# Side-chain substitutions in a minibinder against the toxin RelE

The site on RelE, an addiction module toxin from Yersiniaceae, posed a mixed chemical problem. A binder had to cover exposed methionine, tyrosine and valine side chains on a largely helical surface, while accommodating an arginine on one flank and a cluster of carboxylates on the other. All structures and outcomes described here were computed predictions, untested by experiment.

Target sequence: MYDVTVLPAAQKELRKLPMPLYVSLVDAIEELEFHGPALQDPQVRYVGNGMREVRVTTQDGLGRAFYFFMQGRRIYVVHILHKKTAKTPRQDLELAIERMKNIKRNEYERC

Starting binder sequence: SLALLYLDGFFHFAEEFVKEHPESKEKVRKLSRKFIEAFREFEESKSSSRASYSPLRKELRELIRFLEEARRR

A model of the two together, with the target as the first chain:
């Protein structure tokens, strides 16, 4: 199993989702905890810079969770997105990458 | 832990719904007691390394089904 951390900022974003999307995304994050790297298509896309997104679909639209792997079997979920289209907006990808870089920087500074 | 996401989600949505629909307070309270029981069982099972989120997920989905049904009235 992997150790999954959902950032506080991502938890706030998760709370803004319609309830069916909230539950579906938490289910998908649970699958990440259990399967780790084995969780793949069609649920998962690589979005560059070592970032992945897991996707869920409901009547309320498309929910996405952006995540990356850290050493020691750790996963960080850094951004939650609710969009009615399939495209990942550049702004959301850049935000997720920025949060990932902050986490990696903090890990380096502890060493 | 993910258990805290199920907990936070359940009471977040339950409390929001009861604010808008006070007449549902009793039924939501019953569902809440079921969730609390499931959460306590999850915490107890954590030490066995076979902890499963399935009971927590089930109770959250029961809340969703109830809230969706209530909105159609």
């Amino acid at each position: 199993m992997y150790d999954v951390t959902v950032l506080p900022a991502a938890q706030k974003e998760l709370r803004k989702l319609p309830m069916p999307l909230y539950v579906s995304l938490v289910d998908a994050i649970e699958e990440l905890e259990f399967h780790g790297p084995a969780l793949q298509d069609p649920q998962v896309r690589y979005v560059g810079n070592g970032m992945r997104e897991v996707r869920v679909t409901t009547q309320d639209g498309l929910g996405r969770a952006f995540y990356f792997f850290m050493q020691g079997r750790r996963i960080y979920v850094v951004h939650i997105l609710h969009k009615k289209t399939a495209k990942t907006p550049r702004q959301d990808l850049e935000l997720a990458i920025e949060r990932m870089k902050n986490i990696k920087r903090n890990e380096y500074e502890r060493c | 832990s993910l258990a805290l996401l199920y907990l936070d989600g359940f009471f977040h949505f339950a409390e929001e719904f009861v604010k808008e629909h006070p007449e549902s307070k009793e039924k939501v309270r019953k569902l809440s007691r079921k969730f609390i029981e499931a959460f306590r069982e999850f915490e107890e099972s954590k030490s066995s390394s076979r902890a499963s989120y399935s009971p927590l997920r089930k109770e959250l989905r029961e809340l969703i089904r109830f809230l969706e049904e209530a909105r159609r009235r």

The 73-residue binder met the target through helices 1 and 3. Each variant was made from, and compared with, the best design so far, called the incumbent.

## 1. F13K

Binder F13, in helix 1, lay against target M19 and Y22. With lysine there, the design was less likely to bind, by the model. No reliable arrangement of the complex emerged, plausibly because a charged side chain suited this nonpolar patch poorly.

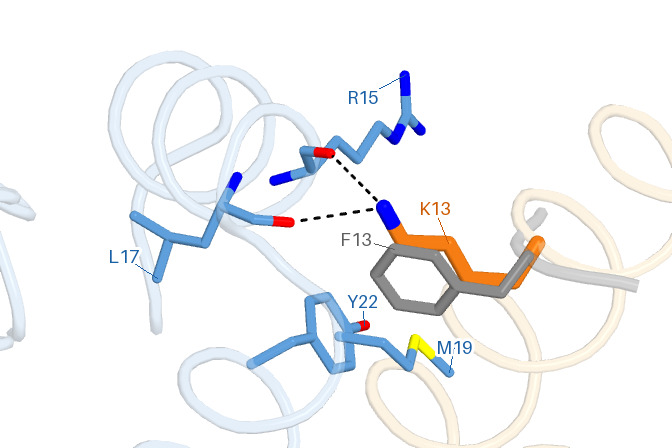
F13K near target M19 and Y22, with the old side chain gray, the new one orange and target residues blue. Throughout, dashed lines are the polar contacts of just the one model drawn; only those that persist from model to model count as bonds in the text.

## 2. R57N

In helix 3, binder R57 formed salt bridges with target D27 and E30. Asparagine left predicted binding about the same and was not kept. N57 hydrogen-bonded to D27, while binder Y6 lost its bond to that residue. The salt bridges apparently contributed little net stability.

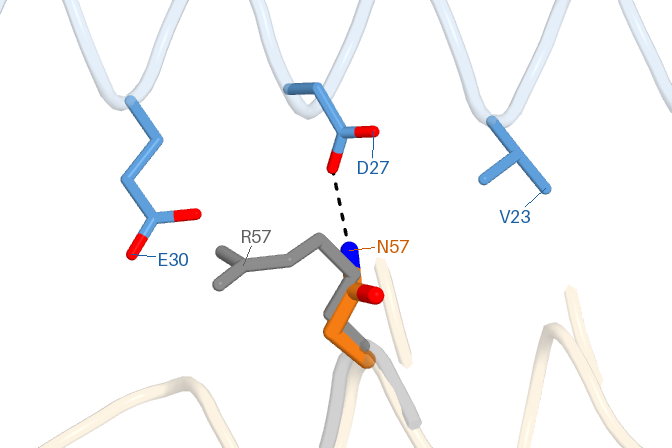
R57N beside target V23, D27 and E30.

## 3. L2N

Binder L2, at the start of helix 1, touched target I29, E30 and E33. Asparagine was expected neither to help nor to hurt, so leucine stayed. N2 gave up that packing for a hydrogen bond to E33, possibly an even trade.

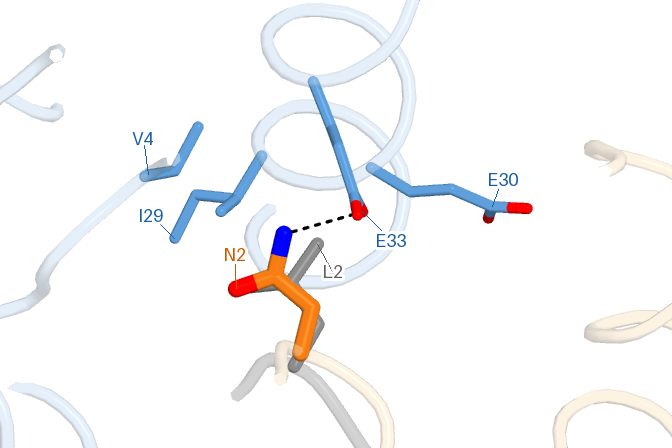
L2N beside target I29, E30 and E33.

## 4. F13Y

This substitution added a hydroxyl to the binder ring resting on target M19 and Y22. The variant was about as likely to bind, by the model, and the incumbent stood. Y13 retained both contacts, reached target P18 and hydrogen-bonded to the backbone of target L17. The new bond may only have repaid the cost of stripping water from the hydroxyl.

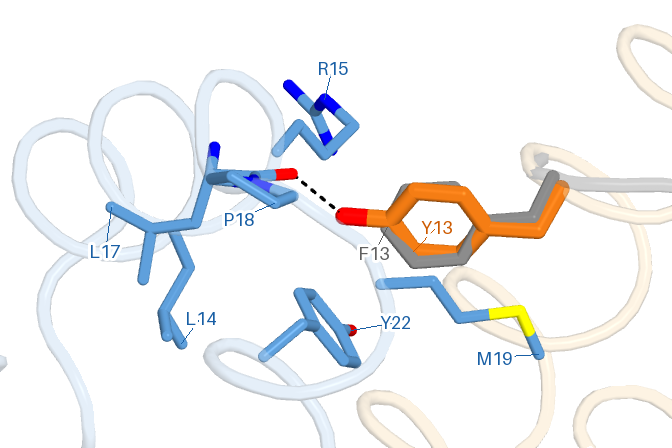
F13Y among target L17, P18, M19 and Y22.

## 5. L2F

Phenylalanine replaced the binder leucine that contacted target I29, E30 and E33. The result was expected to be a weaker binder. F2 still met I29 and E30 but no longer E33, suggesting that the rigid ring fitted this spot less well.

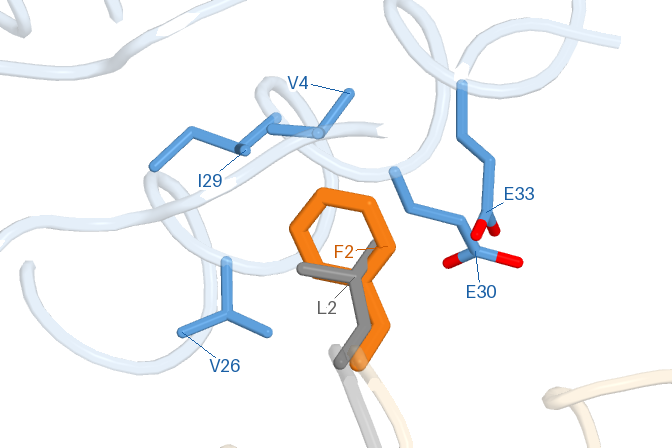
L2F near target I29, E30 and E33.

## 6. Y6E

Binder Y6, in helix 1, covered target V26 and hydrogen-bonded to D27 and E30. Glutamate was predicted to destabilize the complex. The binder could not be placed with confidence; loss of the ring and repulsion from the target's carboxylates were both plausible causes.

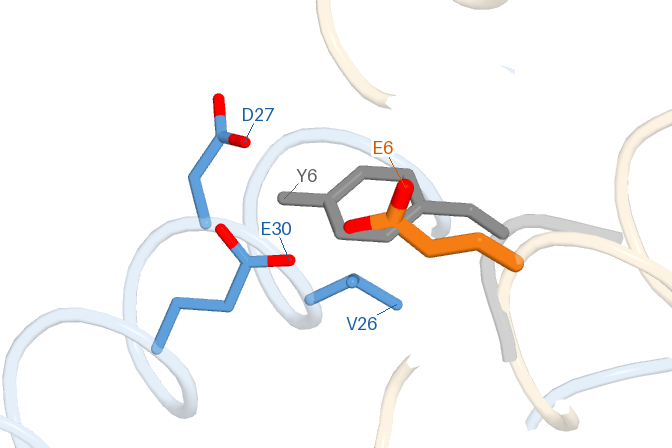
Y6E with target V26, D27 and E30.

## 7. R57E

This substitution reversed the charge of the binder arginine paired with target D27 and E30. Predicted stability hardly changed, and arginine was retained. E57 touched D27 and sat close to both carboxylates despite their like charge, perhaps because solvent screened the repulsion.

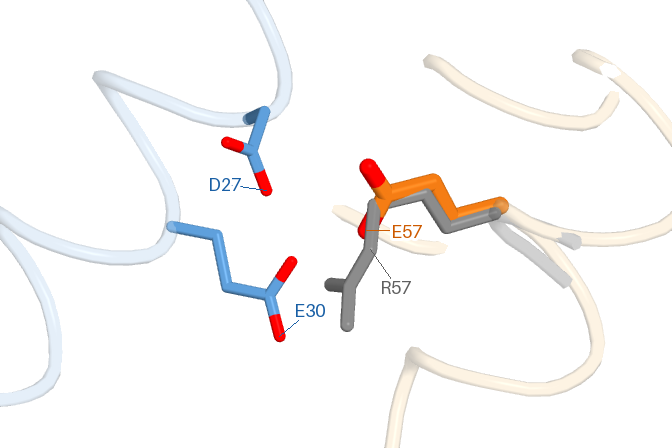
R57E opposite target D27 and E30.

## 8. Y6A

Alanine removed the ring and hydroxyl with which binder Y6 engaged target V26, D27 and E30. The truncation was expected to hurt. A6 made no persistent target contact, and binder Y53 lost its hydrogen bond to target E33. Since no charge was added here, the tyrosine's own interactions probably mattered.

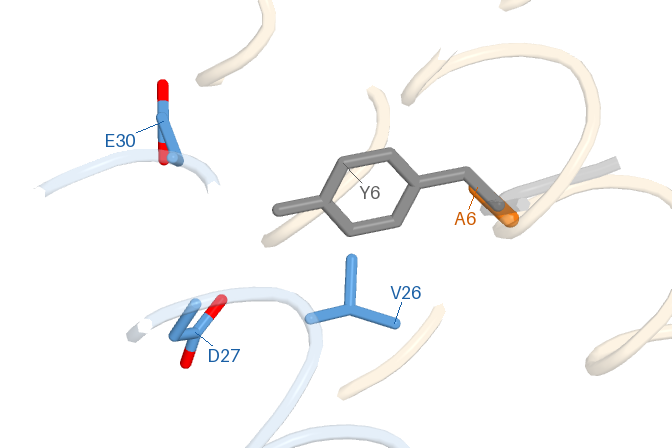
Y6A with target V26, D27 and E30.

## 9. L67I

Binder L67, late in helix 3, leaned on target M19. The isoleucine variant was expected to be a stronger binder and became the incumbent. I67 touched the same methionine, so the contacts did not explain the gain.

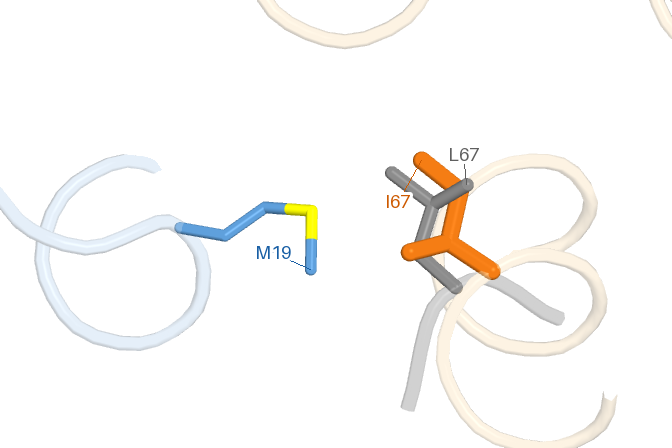
L67I next to target M19.

## 10. R71F

Further along helix 3, binder R71 only grazed target M19. Phenylalanine made the design less likely to bind, by the model. F71 found no lasting partner on the target, and binder Y53 lost its packing against target E33. Leaving a hydrophobic ring exposed may have been the cost.

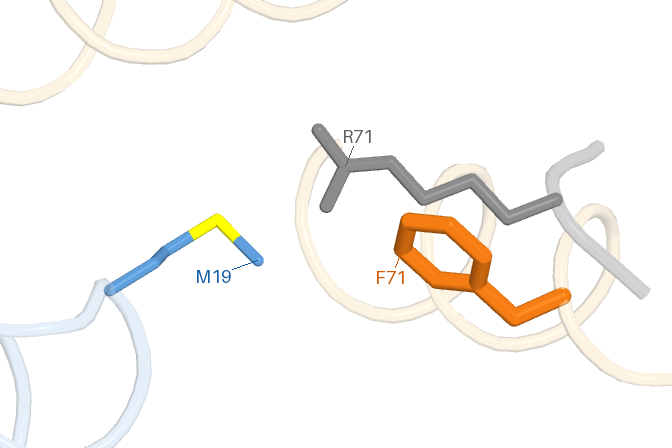
R71F with target M19.

## 11. R57K

In the incumbent, binder R57 formed a salt bridge with target E30. Lysine had little predicted effect and was not adopted. K57 bridged to both D27 and E30, again suggesting that charge pairing at this position counted for little.

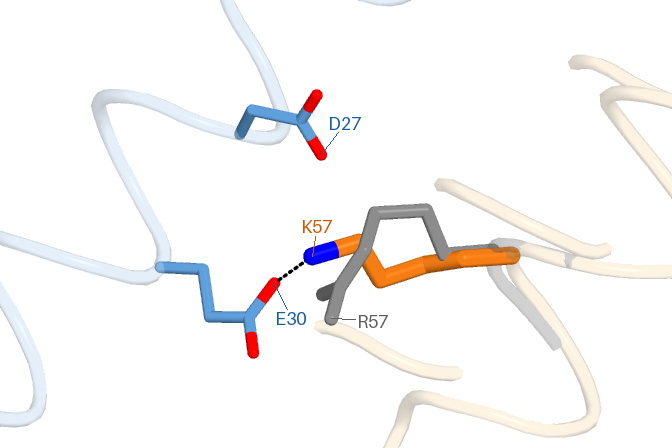
R57K facing target D27 and E30.

## 12. L2F

Phenylalanine again replaced binder L2 against target I29, E30 and E33, now with I67 present. The substitution was predicted to destabilize the complex. F2 reached target V26 but once more lost E33, so extra nonpolar contact apparently did not compensate for a poorer fit.

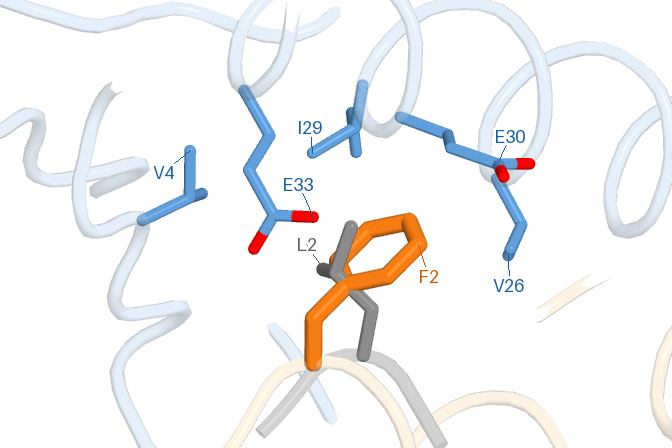
L2F near target V26, I29, E30 and E33.

## 13. H12W

Binder H12, in helix 1, hydrogen-bonded to the backbone of target R15. Tryptophan was expected to make little difference, and histidine remained. W12 preserved the bond and lay against R15, but binder D8 lost its salt bridge to that arginine, possibly cancelling the benefit.

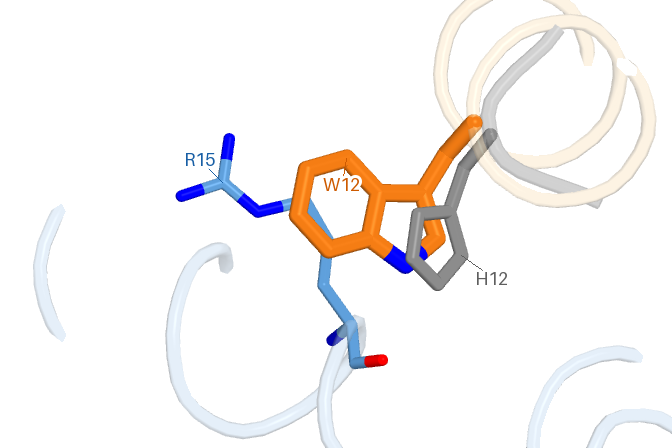
H12W alongside target R15.

## 14. H12F

Phenylalanine removed the ability of binder side chain 12 to hydrogen-bond to the target R15 backbone. This was predicted to stabilize the complex, and H12F+L67I became the incumbent. F12 rested against R15 while the binder's D8 salt bridge survived, which may explain the contrast with tryptophan.

More distant changes could also have contributed. Binder R50 gained a salt bridge to target E31 and contact with F34, although binder Y6 and R61 lost their polar links to target D27.

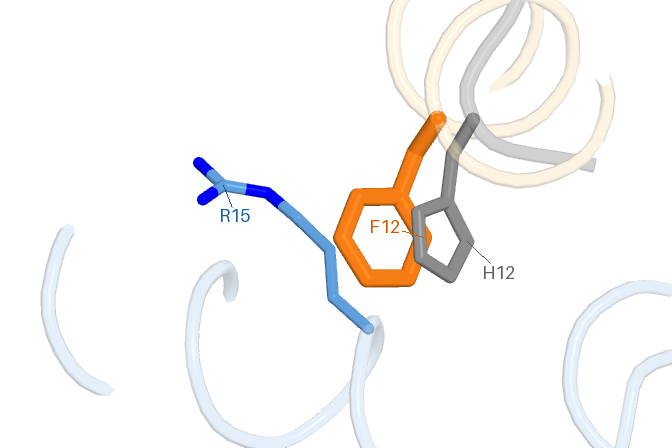
H12F alongside target R15.

## 15. F13Y

Tyrosine again replaced binder F13 over target M19 and Y22, this time with F12 and I67 present. The variant was expected to be a much weaker binder. Y13 bonded to the target L17 backbone as before, but without touching P18, and binder R50 lost hold of target E31 and F34. The local contacts did not explain so large a drop. Tolerance of the hydroxyl seemed to depend on the surrounding binder residues.

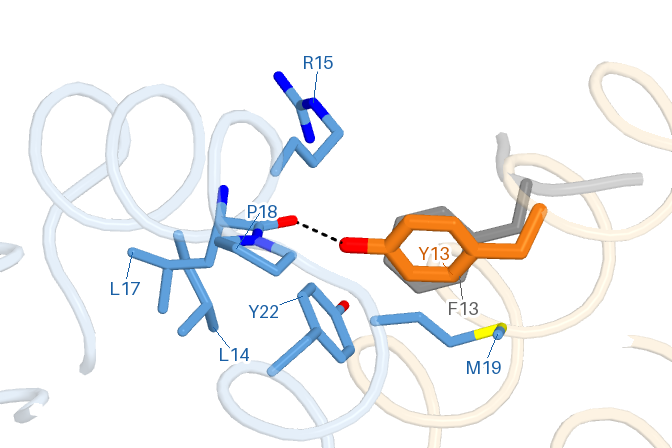
F13Y among target L17, P18, M19 and Y22.

## 16. L2T

Threonine, small and branched with a hydroxyl, replaced binder L2 against target I29, E30 and E33. It was expected to help and was carried forward. T2 stayed in contact with I29 and E30 and hydrogen-bonded to E33 through both backbone and side chain. Binder L5 left target Q11 and gained V6 and I29, while binder Y53 reached target F34. Threonine probably profited from combining packing with hydrogen bonding, whereas asparagine and phenylalanine each supplied only one of these.

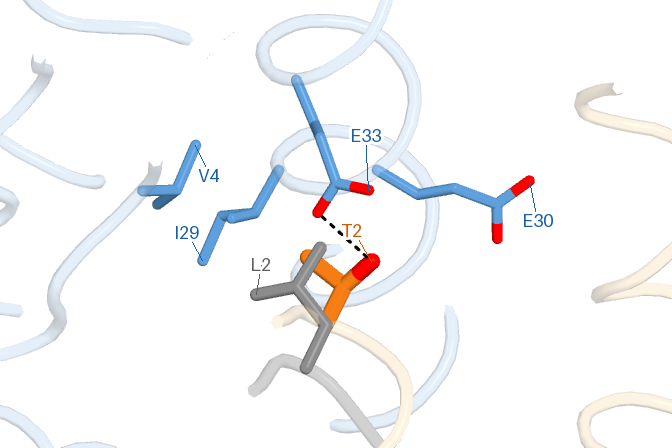
L2T beside target I29, E30 and E33.

## The final design

The best design, L2T+H12F+L67I, was far more likely to bind than the starting design, by the model, and its interface was predicted with confidence.

Final binder sequence: STALLYLDGFFFFAEEFVKEHPESKEKVRKLSRKFIEAFREFEESKSSSRASYSPLRKELRELIRFIEEARRR

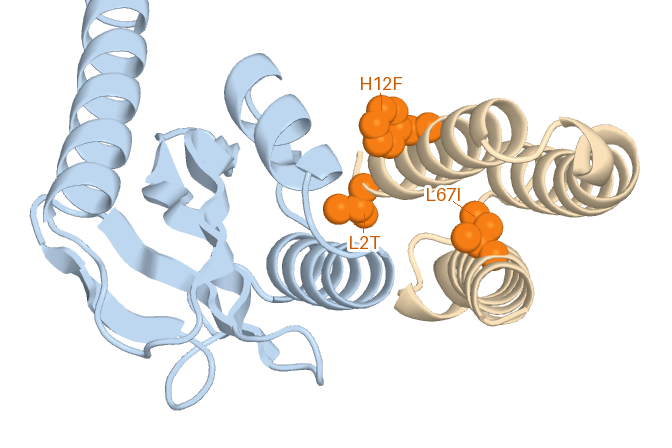
The final complex, with the target pale blue, the binder pale orange and the side chains from L2T+H12F+L67I as orange spheres.

## What the target wanted from a binder

On binder helix 1, the predictions favored aromatic side chains: Y6 over target V26 with a hydrogen bond to E30, F12 against target R15, and F13 on target M19 and Y22. Binder L5 added nonpolar contact, and D8 paired with the target arginine. Position 2 fared best with a small residue that could both pack and hydrogen-bond to target E33.

On helix 3, binder L60, I64 and I67 covered the nonpolar patch around target M19 and V23, with isoleucine preferred to leucine at 67. Binder R50, Y53 and R57 faced the acidic cluster. Of these last residues only R57 was varied, and its position accepted positive, neutral and negative side chains.

The predictions disfavored lysine at binder position 13, glutamate or alanine at 6, and phenylalanine at 2 or 71. Tyrosine at 13 was tolerated initially but strongly disfavored once F12 and I67 were present, so a neutral substitution could not be assumed to stay neutral as the design changed.